Nanobody variants against a Carnobacteriaceae DNA polymerase

The site on this DNA-directed DNA polymerase from Carnobacteriaceae poses a problem of mixed chemistry. Its helices and loops place hydrophobic side chains among acidic, basic and aromatic ones, so a binder has to cover nonpolar surface while giving partners to the polar groups it shields from water. All structures and binding effects here are computed, and would need confirming by experiment.

Target sequence: MTPEAFELFIQLTDAKLSTAMSELPKLLLFSSDTKQITKSAVNDLVAKSLEQNIFALVEYVLKRQTANALSLYQDLLLQKEDPIKINAILMTQFRLLLQVKFLEKKGYQQGDSAGMLKVHPYRVKLAIQQARKFSEKVLISAFEGLVDAEYRLKTGQGDKEMQFELFVLQFAAVK

Starting nanobody (VHH): QVQLQESGGGLVQPGGSLRLSCAASGTSSLVFDVGWYRQAPGKERELVASIIYTGDTYYAESVEGRFTISRDNVKNTLYLQMNSLKPEDTAMYYCRDGWTDSWGQGTQVTVSS

Modelled complex:
């Protein structure tokens, strides 16, 4: 492992032994063809790990698995993720899910949808797969709730960390 | 929030080249789903090129073979190499972090004799 990669890995795992131990094998597997763990490889792994956490968080929210959603959100905050950034990412993902759901209902193919949405085709492919698990009604309700949470964040209404939690609890209460 | 700053635009003759840069003030935001968009006067903003964390790239048909997107995820910088520029490439070019839906201020590219 290069010194630069080691410093970045420690910084991104927040010097936590348990996080470092869980991520180190992934870095070794990811870097096996170069026999050296680089700063670039650490950055790529961290981004992939965060993508998986966001995907899981979206699933927990939409399935109304409130305890799992709140626990994962708290883990992200412990990893120093900004609540405003997390909300922005979730807004973008829920919007994309609703958009691909609507286009699929109108009969558009995956390739046409990527062009119309002006989004990388691979990201559209994944969004279609996720959106198929949920009804349009559920996706609309989740997106509206998250829009309200974003509004409160941007206008300074209440605790930033609480806005997502309130959204999750309010969404779970809706049939 | 991610702050994005584009640079490298300018005036160039047809057939010329420019390299656009986008610097981000957050280390992880330009890795996930990032791209270059452009908007000509009176037209809608269009996706020019994008790259996702796997390294997979996408190019609009109008620029494929002429433009190359790349990134340096150590410097947290996104690039667009534009070769064989045409007058129809004249537009304001924007960097976007598609994960947070964050946009830069834009850099003007003008291709004119």
């Amino acid at each position: 492992m290069t010194p630069e990669a080691f410093e970045l890995f420690i910084q991104l795992t927040d010097a936590k032994l348990s996080t470092a131990m869980s991520e180190l094998p992934k870095l070794l597997l990811f870097s096996s063809d170069t026999k050296q763990i680089t700063k670039s490889a650490v950055n790529d792994l961290v981004a992939k790990s965060l993508e998986q956490n966001i995907f899981a968080l979206v699933e927990y929210v939409l399935k109304r698995q409130t305890a799992n959603a709140l626990s994962l959100y708290q883990d992200l905050l412990l990893q120093k993720e900004d609540p405003i950034k997390i909300n922005a990412i979730l807004m973008t993902q829920f919007r994309l899910l609703l958009q691909v759901k609507f286009l699929e209902k109108k009969g558009y193919q995956q390739g046409d949808s990527a062009g119309m949405l002006k989004v990388h085709p691979y990201r559209v492919k994944l969004a279609i797969q996720q959106a198929r698990k949920f009804s349009e009604k559920v996706l609309i309700s989740a997106f509206e709730g998250l829009v309200d949470a974003e509004y409160r964040l941007k206008t300074g209404q209440g605790d930033k960390e609480m806005q997502f939690e309130l959204f999750v609890l309010q969404f779970a209460a809706v049939k | 929030q991610v702050q994005l700053q584009e640079s490298g635009g300018g005036l160039v003759q047809p057939g010329g080249s420019l390299r656009l840069s986008c610097a981000a003030s957050g280390t992880s935001s330009l890795v996930f789903d990032v791209g270059w968009y452009r908007q000509a006067p009176g037209k809608e903003r269009e996706l020019v090129a994008s790259i996702i964390y796997t390294g997979d790239t996408y190019y609009a048909e109008s620029v494929e073979g002429r433009f190359t997107i790349s990134r340096d995820n150590v410097k947290n910088t996104l690039y667009l190499q534009m070769n064989s520029l045409k007058p129809e490439d004249t537009a304001m070019y924007y960097c976007r972090d598609g994960w947070t839906d964050s946009w830069g201020q834009g850099t003007q590219v003008t291709v004119s004799s």

Numbering runs sequentially along each chain and follows no antibody scheme. Substitutions are always in the binder. Each variant is built on and compared with the baseline, the best design up to that point.

Variant 1. With p.Phe32Met + p.Ser50Ile, predicted affinity falls sharply. In the baseline, binder Phe32 in CDR1 rests against target Ala47 and Glu51, while Ser50 in CDR2 only grazes target His120. The variant has no reliable pose from which to read new contacts. Losing the flat ring or adding branched bulk near His120 could be responsible.

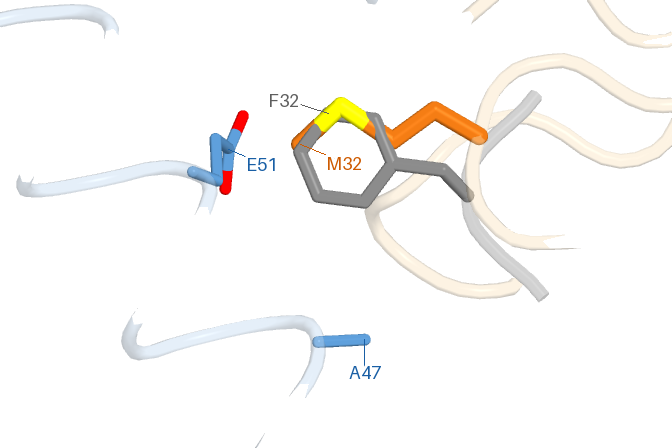
Close-up of p.Phe32Met near target Ala47 and Glu51, with the old side chain gray, the new one orange and target residues blue. The close-ups each come from a single predicted structure, whose polar contacts are dashed; only those that persist from model to model count as bonds in the text.

Variant 2. The CDR2 pair p.Ser50Asp + p.Tyr58Trp scores far below the baseline. Binder Tyr58 lies against target His120 and Pro121, and Ser50 sits at the edge of the same histidine. A larger ring and a new negative charge may be hard to accommodate there, though the complex is too uncertain to show this.

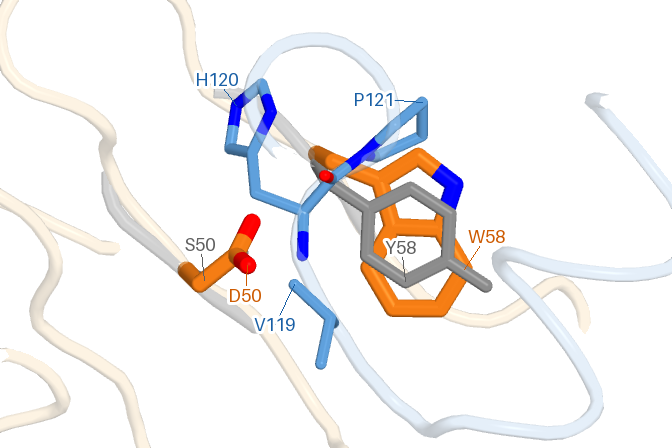
Close-up of p.Ser50Asp + p.Tyr58Trp with target Val119, His120 and Pro121.

Variant 3. In CDR3, p.Gly98Asn + p.Trp99Leu ranks far worse, and no dependable binding mode emerges. The backbone of binder Gly98 hydrogen-bonds to target Arg123. Trp99 covers target Leu50, Glu51, Ile54 and Ile89, and its backbone bonds to Thr92. Leucine preserves hydrophobicity but not shape, while asparagine restricts a flexible backbone position. Either could unsettle the loop.

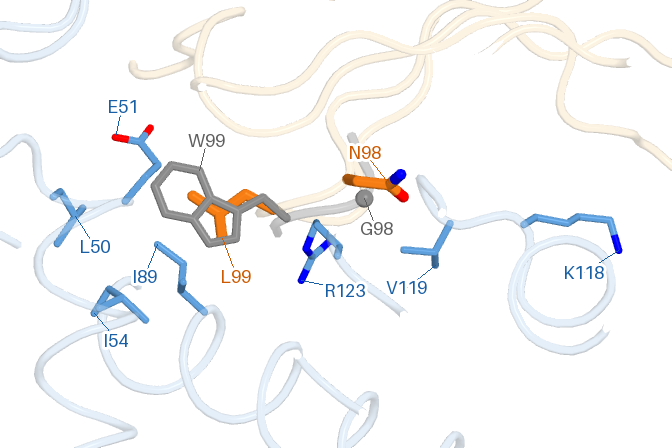
Close-up of p.Gly98Asn + p.Trp99Leu with target Leu50, Glu51, Ile54, Ile89 and Arg123.

Variant 4. The combination p.Ile51Thr + p.Gly98Asn is computed to be strongly unfavorable, with no settled pose. Binder Ile51 in CDR2 hardly reaches target His120, so any cost of a polar threonine may lie within the nanobody. Alternatively, Asn98 may disturb the backbone bond to target Arg123 or fit poorly beside binder Trp99.

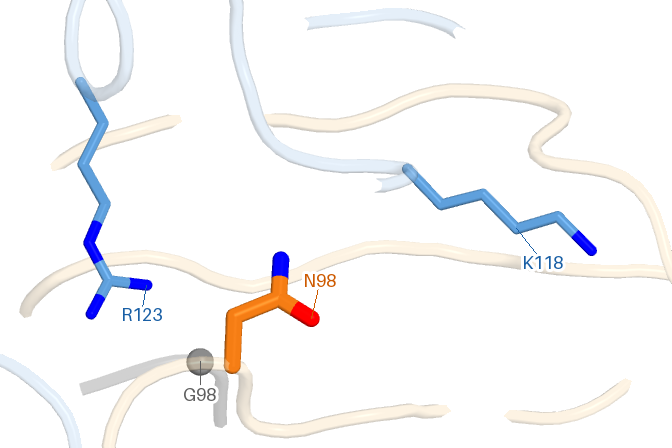
Close-up of p.Gly98Asn with target Lys118 and Arg123.

Variant 5. For p.Asp33Tyr + p.Thr57Asp, predicted affinity drops steeply. Binder Asp33 in CDR1 forms a salt bridge with target Arg123, whereas Thr57 in CDR2 only brushes target His120. Replacing arginine's charged partner with a bulky neutral ring is the likelier cause, but the variant cannot be placed with confidence and Asp57 may contribute.

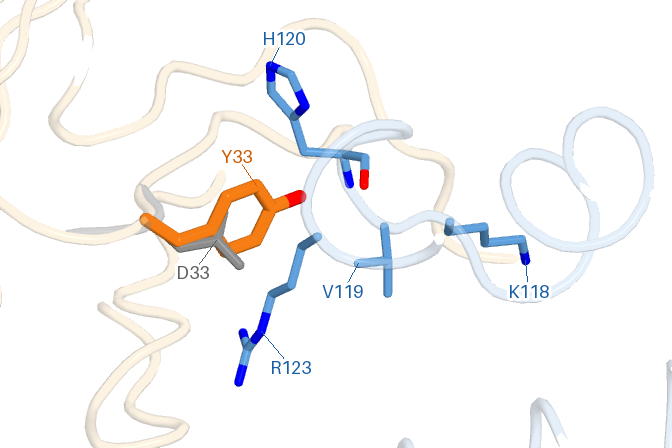
Close-up of p.Asp33Tyr with target Lys118, Val119, His120 and Arg123.

Variant 6. With p.Gly98Asn + p.Trp99Gly, predicted affinity rises, and this becomes the baseline. Binder Gly99 gives up the tryptophan's packing but keeps the backbone bond to target Thr92. Asn98 loses the bond to target Arg123, making only faint contact with it and Thr92.

Elsewhere, binder Phe32 gains target Ile89 and Arg123, and binder Ile52 also reaches Arg123. Binder Leu47 loses its packing on target Lys118, while Tyr53 loses contact with target Lys48 and a hydrogen bond to Glu51. Removing the indole seems to let Phe32 settle into the vacated space. Variant 3 differs only at position 99, so beside Asn98, glycine is clearly favored over leucine.

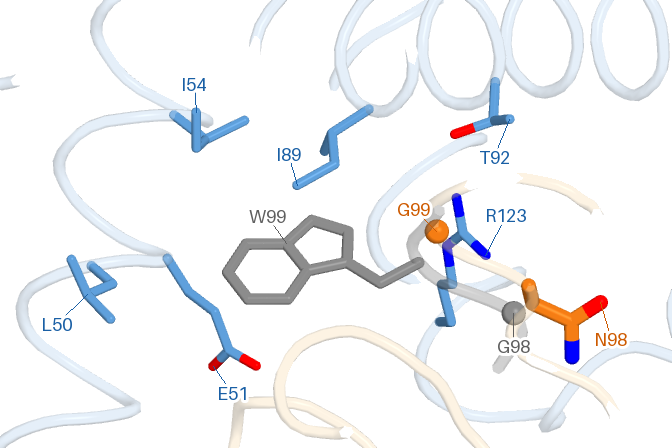
Close-up of p.Gly98Asn + p.Trp99Gly with target Leu50, Glu51, Ile54, Ile89, Thr92 and Arg123.

Variant 7. The pair p.Asp56Ser + p.Gly99Arg ranks far below the new baseline and yields no trustworthy pose. Binder Asp56 in CDR2 contacts target Tyr122 and bonds through its backbone to His120. Arginine at 99 could crowd binder Phe32 and brings positive charge toward target Lys85 and Arg123, while Ser56 removes a negative charge from a binder facing a basic surface.

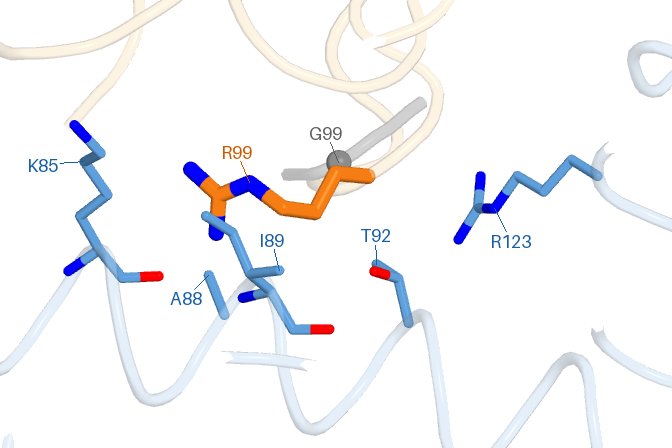
Close-up of p.Gly99Arg with target Lys85, Ala88, Ile89, Thr92 and Arg123.

Variant 8. Introducing p.Phe32Leu + p.Thr54Ile lowers predicted affinity greatly. Binder Phe32 now spans target Glu51, Ile89 and Arg123, and Thr54 in CDR2 leans on target Tyr122. The new arrangement is unresolved. As in variant 1, a nonaromatic residue may fill the ring's place poorly, but both variants carry a second substitution.

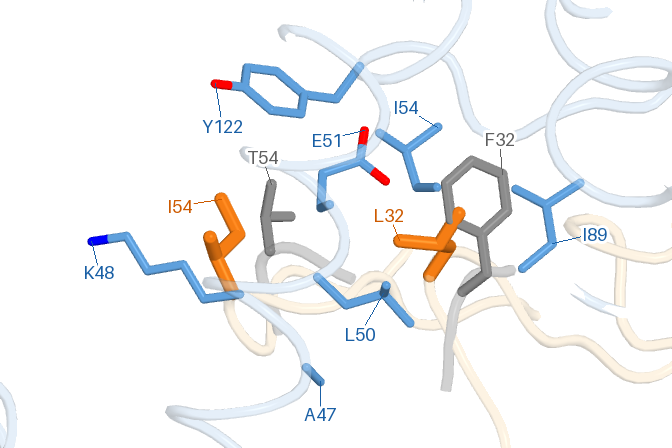
Close-up of p.Phe32Leu + p.Thr54Ile with target Leu50, Glu51, Ile54, Ile89 and Tyr122.

Variant 9. Together, p.Ile51Tyr + p.Asp101Ala score much lower than the baseline, without a credible pose. Alanine cannot make the salt bridge between binder Asp101 in CDR3 and target Arg95. Binder Ile51 has no stable target contact, so tyrosine there might instead distort the support for CDR2.

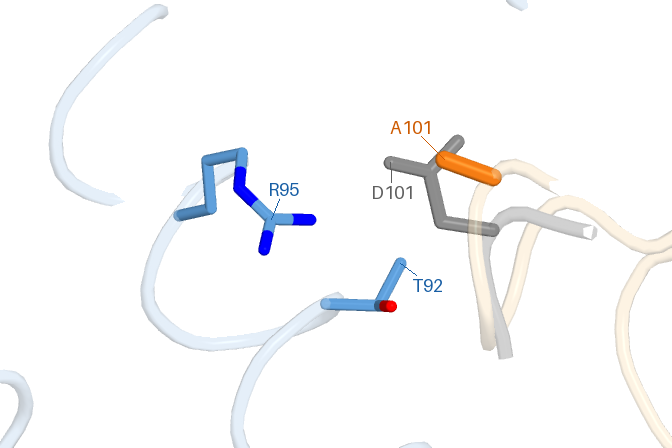
Close-up of p.Asp101Ala with target Thr92 and Arg95.

Variant 10. The substitutions p.Tyr58Thr + p.Gly99Trp are computed to be highly unfavorable, leaving the binder's position uncertain. Threonine removes the ring that covers target His120 and Pro121. Tryptophan, which the starting design accommodates beside Gly98, may fit less well beside Asn98 or compete with binder Phe32 for target Ile89.

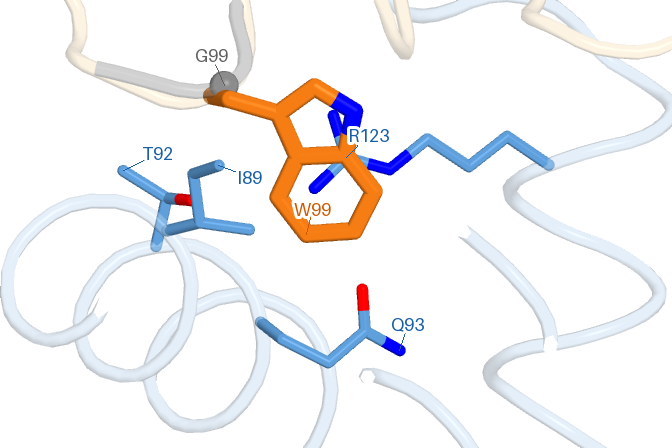
Close-up of p.Gly99Trp with target Ile89, Thr92, Gln93 and Arg123.

Variant 11. With p.Asp56Tyr + p.Thr100Ala, the design ranks worse. Binder Tyr56 retains the backbone bond to target His120 and the packing on Tyr122, so the ring adds no new partner. In CDR3, Ala100 keeps little of threonine's contact with target Ala88. That loss, or the missing negative charge, may outweigh a new hydrogen bond from binder Asn73 to target Asn43.

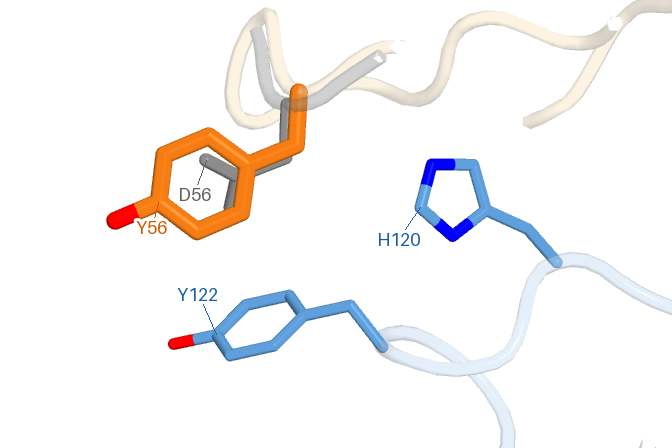
Close-up of p.Asp56Tyr with target His120 and Tyr122.

Variant 12. Predicted affinity for p.Ser50Gly + p.Tyr53Arg falls a long way. Binder Tyr53 in CDR2 lies against target Glu51 and Leu126, with a backbone bond to Glu51. Arginine could in principle pair with that glutamate, but no firm pose is available to show it. Glycine at 50 may loosen the strand leading into the loop.

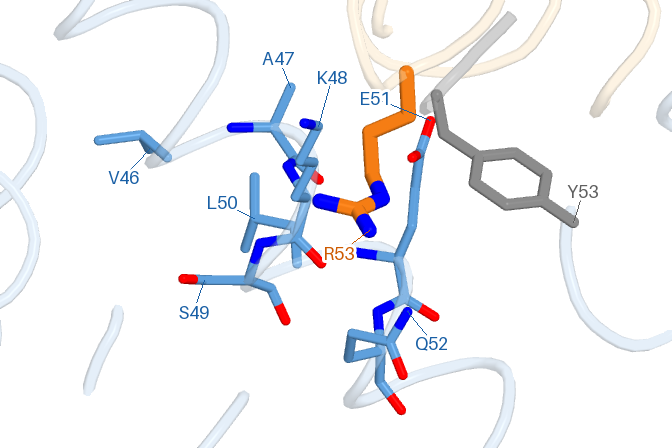
Close-up of p.Tyr53Arg with target Ala47, Lys48, Ser49, Glu51 and Gln52.

Variant 13. The pair p.Ser50Gly + p.Tyr58Asn scores far beneath the baseline and has no well-defined binding mode. Both substitutions remove bulk near target His120, and asparagine is unlikely to cover Pro121 as tyrosine does. Gly50 is shared with variant 12, which makes it a suspect without isolating it.

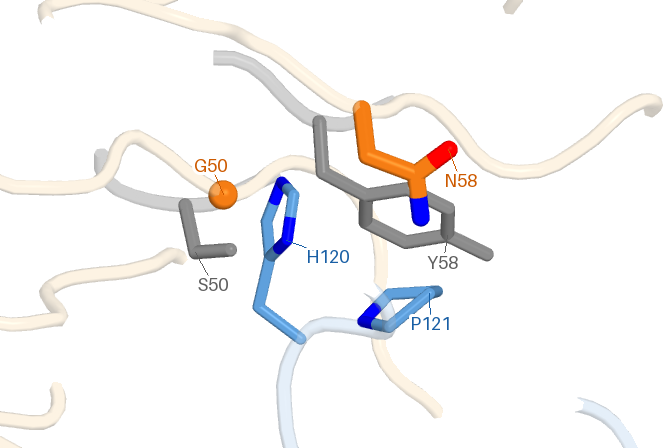
Close-up of p.Ser50Gly + p.Tyr58Asn with target His120 and Pro121.

Variant 14. In CDR2, p.Ile52His + p.Tyr53Arg ranks better and is carried forward as the baseline. Like isoleucine, binder His52 sits against target His120 and Tyr122, but it trades contact with Arg123 for a hydrogen bond to Glu51. Binder Arg53 gives up target Leu126, forms salt bridges with Asp14 and Glu51, and hydrogen-bonds to Ser49.

Binder Val31, Asp33 and Leu47 gain packing on target Leu50, His120 and Lys118, respectively, while binder Thr54 leaves target Tyr122. Supplying partners for the two acidic residues plausibly explains the gain, though the substitutions cannot be credited separately. Arg53 alone is therefore an unlikely explanation for variant 12.

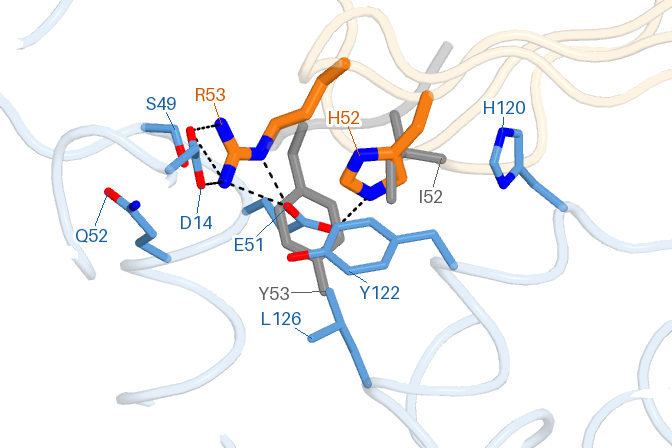
Close-up of p.Ile52His + p.Tyr53Arg with target Asp14, Ser49, Glu51, His120, Tyr122 and Leu126.

Variant 15. With p.His52Leu + p.Arg53Met, predicted affinity falls. Binder Leu52 still contacts target His120 and Tyr122 but cannot bond to Glu51. Met53 loses both salt bridges and the Ser49 bond, resting on target Ala47 instead. New contacts from binder Asn73 to target Asn43 and Asp44 do not compensate, suggesting that this patch needs polar partners as well as bulk.

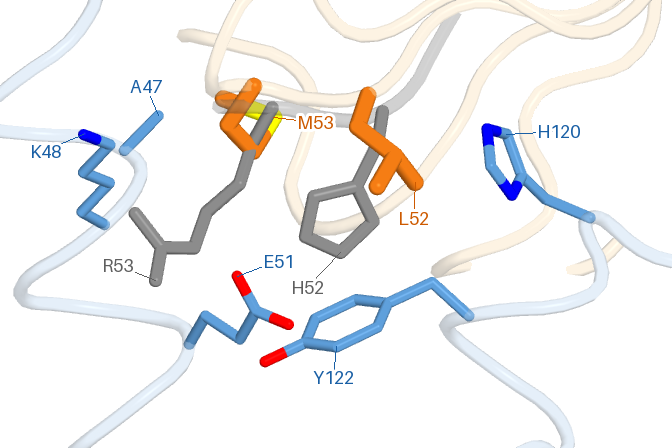
Close-up of p.His52Leu + p.Arg53Met with target Ala47, Lys48, Glu51, His120 and Tyr122.

Variant 16. The combination p.Arg53Asn + p.Gly99Leu ranks much worse, with no convincing pose. Asparagine is polar but lacks the charge and reach with which binder Arg53 bridges target Asp14 and Glu51. Leucine again sits beside Asn98, as in variant 3, and may crowd the region around target Thr92.

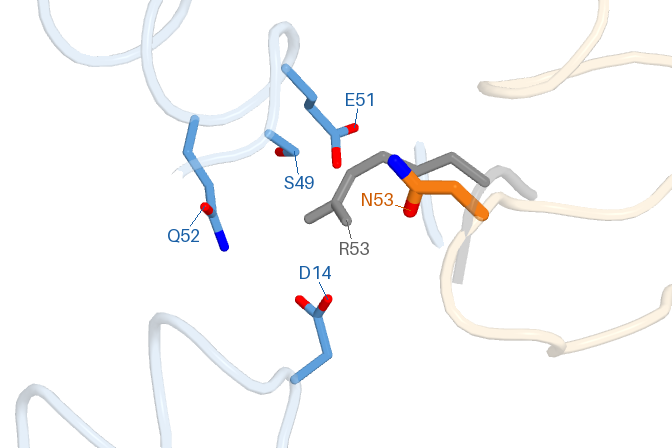
Close-up of p.Arg53Asn with target Asp14, Ser49, Glu51 and Gln52.

Variant 17. The pair p.Val34Thr + p.His52Ile scores below the baseline. Binder Ile52 keeps the packing on target His120 and Tyr122 but loses the hydrogen bond to Glu51. Position 34 in CDR1 makes no lasting target contact as either valine or threonine. This points to a contribution from histidine's bond, although Thr34 could affect the nanobody internally.

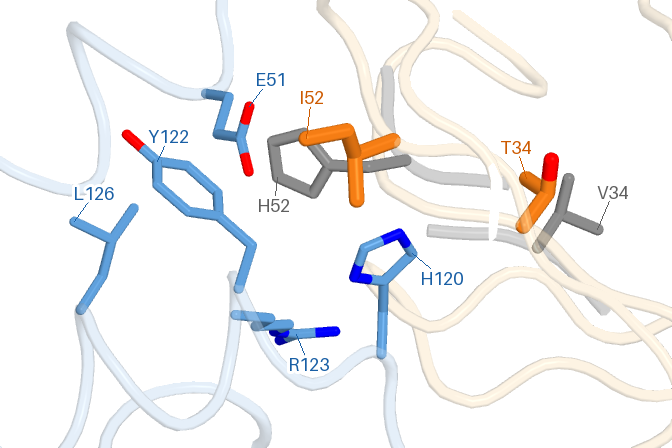
Close-up of p.Val34Thr + p.His52Ile with target Glu51, His120, Tyr122, Arg123 and Leu126.

The best design overall is variant 14, carrying p.Ile52His + p.Tyr53Arg + p.Gly98Asn + p.Trp99Gly. It ranks far above the starting nanobody, and its predicted interface is moderately confident.

Final sequence: QVQLQESGGGLVQPGGSLRLSCAASGTSSLVFDVGWYRQAPGKERELVASIHRTGDTYYAESVEGRFTISRDNVKNTLYLQMNSLKPEDTAMYYCRDNGTDSWGQGTQVTVSS

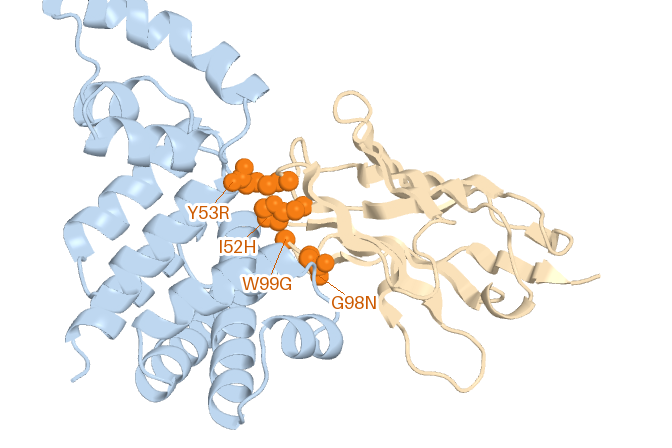
The whole final complex, with the target pale blue, the binder pale orange and side chains that differ from the start as orange spheres.

The predictions favor a binder that meets the target's charges with opposite ones. Target Asp14 and Glu51 suit a long cation at binder position 53, accompanied by a residue at 52 that both packs and hydrogen-bonds, as histidine does. Target Arg123 pairs with binder Asp33. Target Lys118 is held by the framework, through a salt bridge from Glu44, hydrogen bonds from Tyr37 and Arg45, and packing from Leu47, although none of these positions is varied.

Two aromatic rings supply much of the modelled packing. Binder Phe32 fits among target Glu51, Ile54, Phe55, Ile89, Gln93 and Arg123, and binder Tyr58 covers target His120 and Pro121. Beside Asn98, glycine is favored at 99, where it keeps the backbone bond to target Thr92 and appears to leave room for Phe32.

The predictions discourage restoring bulk at 99 in this loop, making 52 and 53 purely hydrophobic, replacing either ring, and removing the binder's interface aspartates. Every variant that alters Ser50 or Ile51 also ranks far worse, despite their scant target contact. Because the substitutions come in pairs, most of these cautions remain inferences about the individual positions.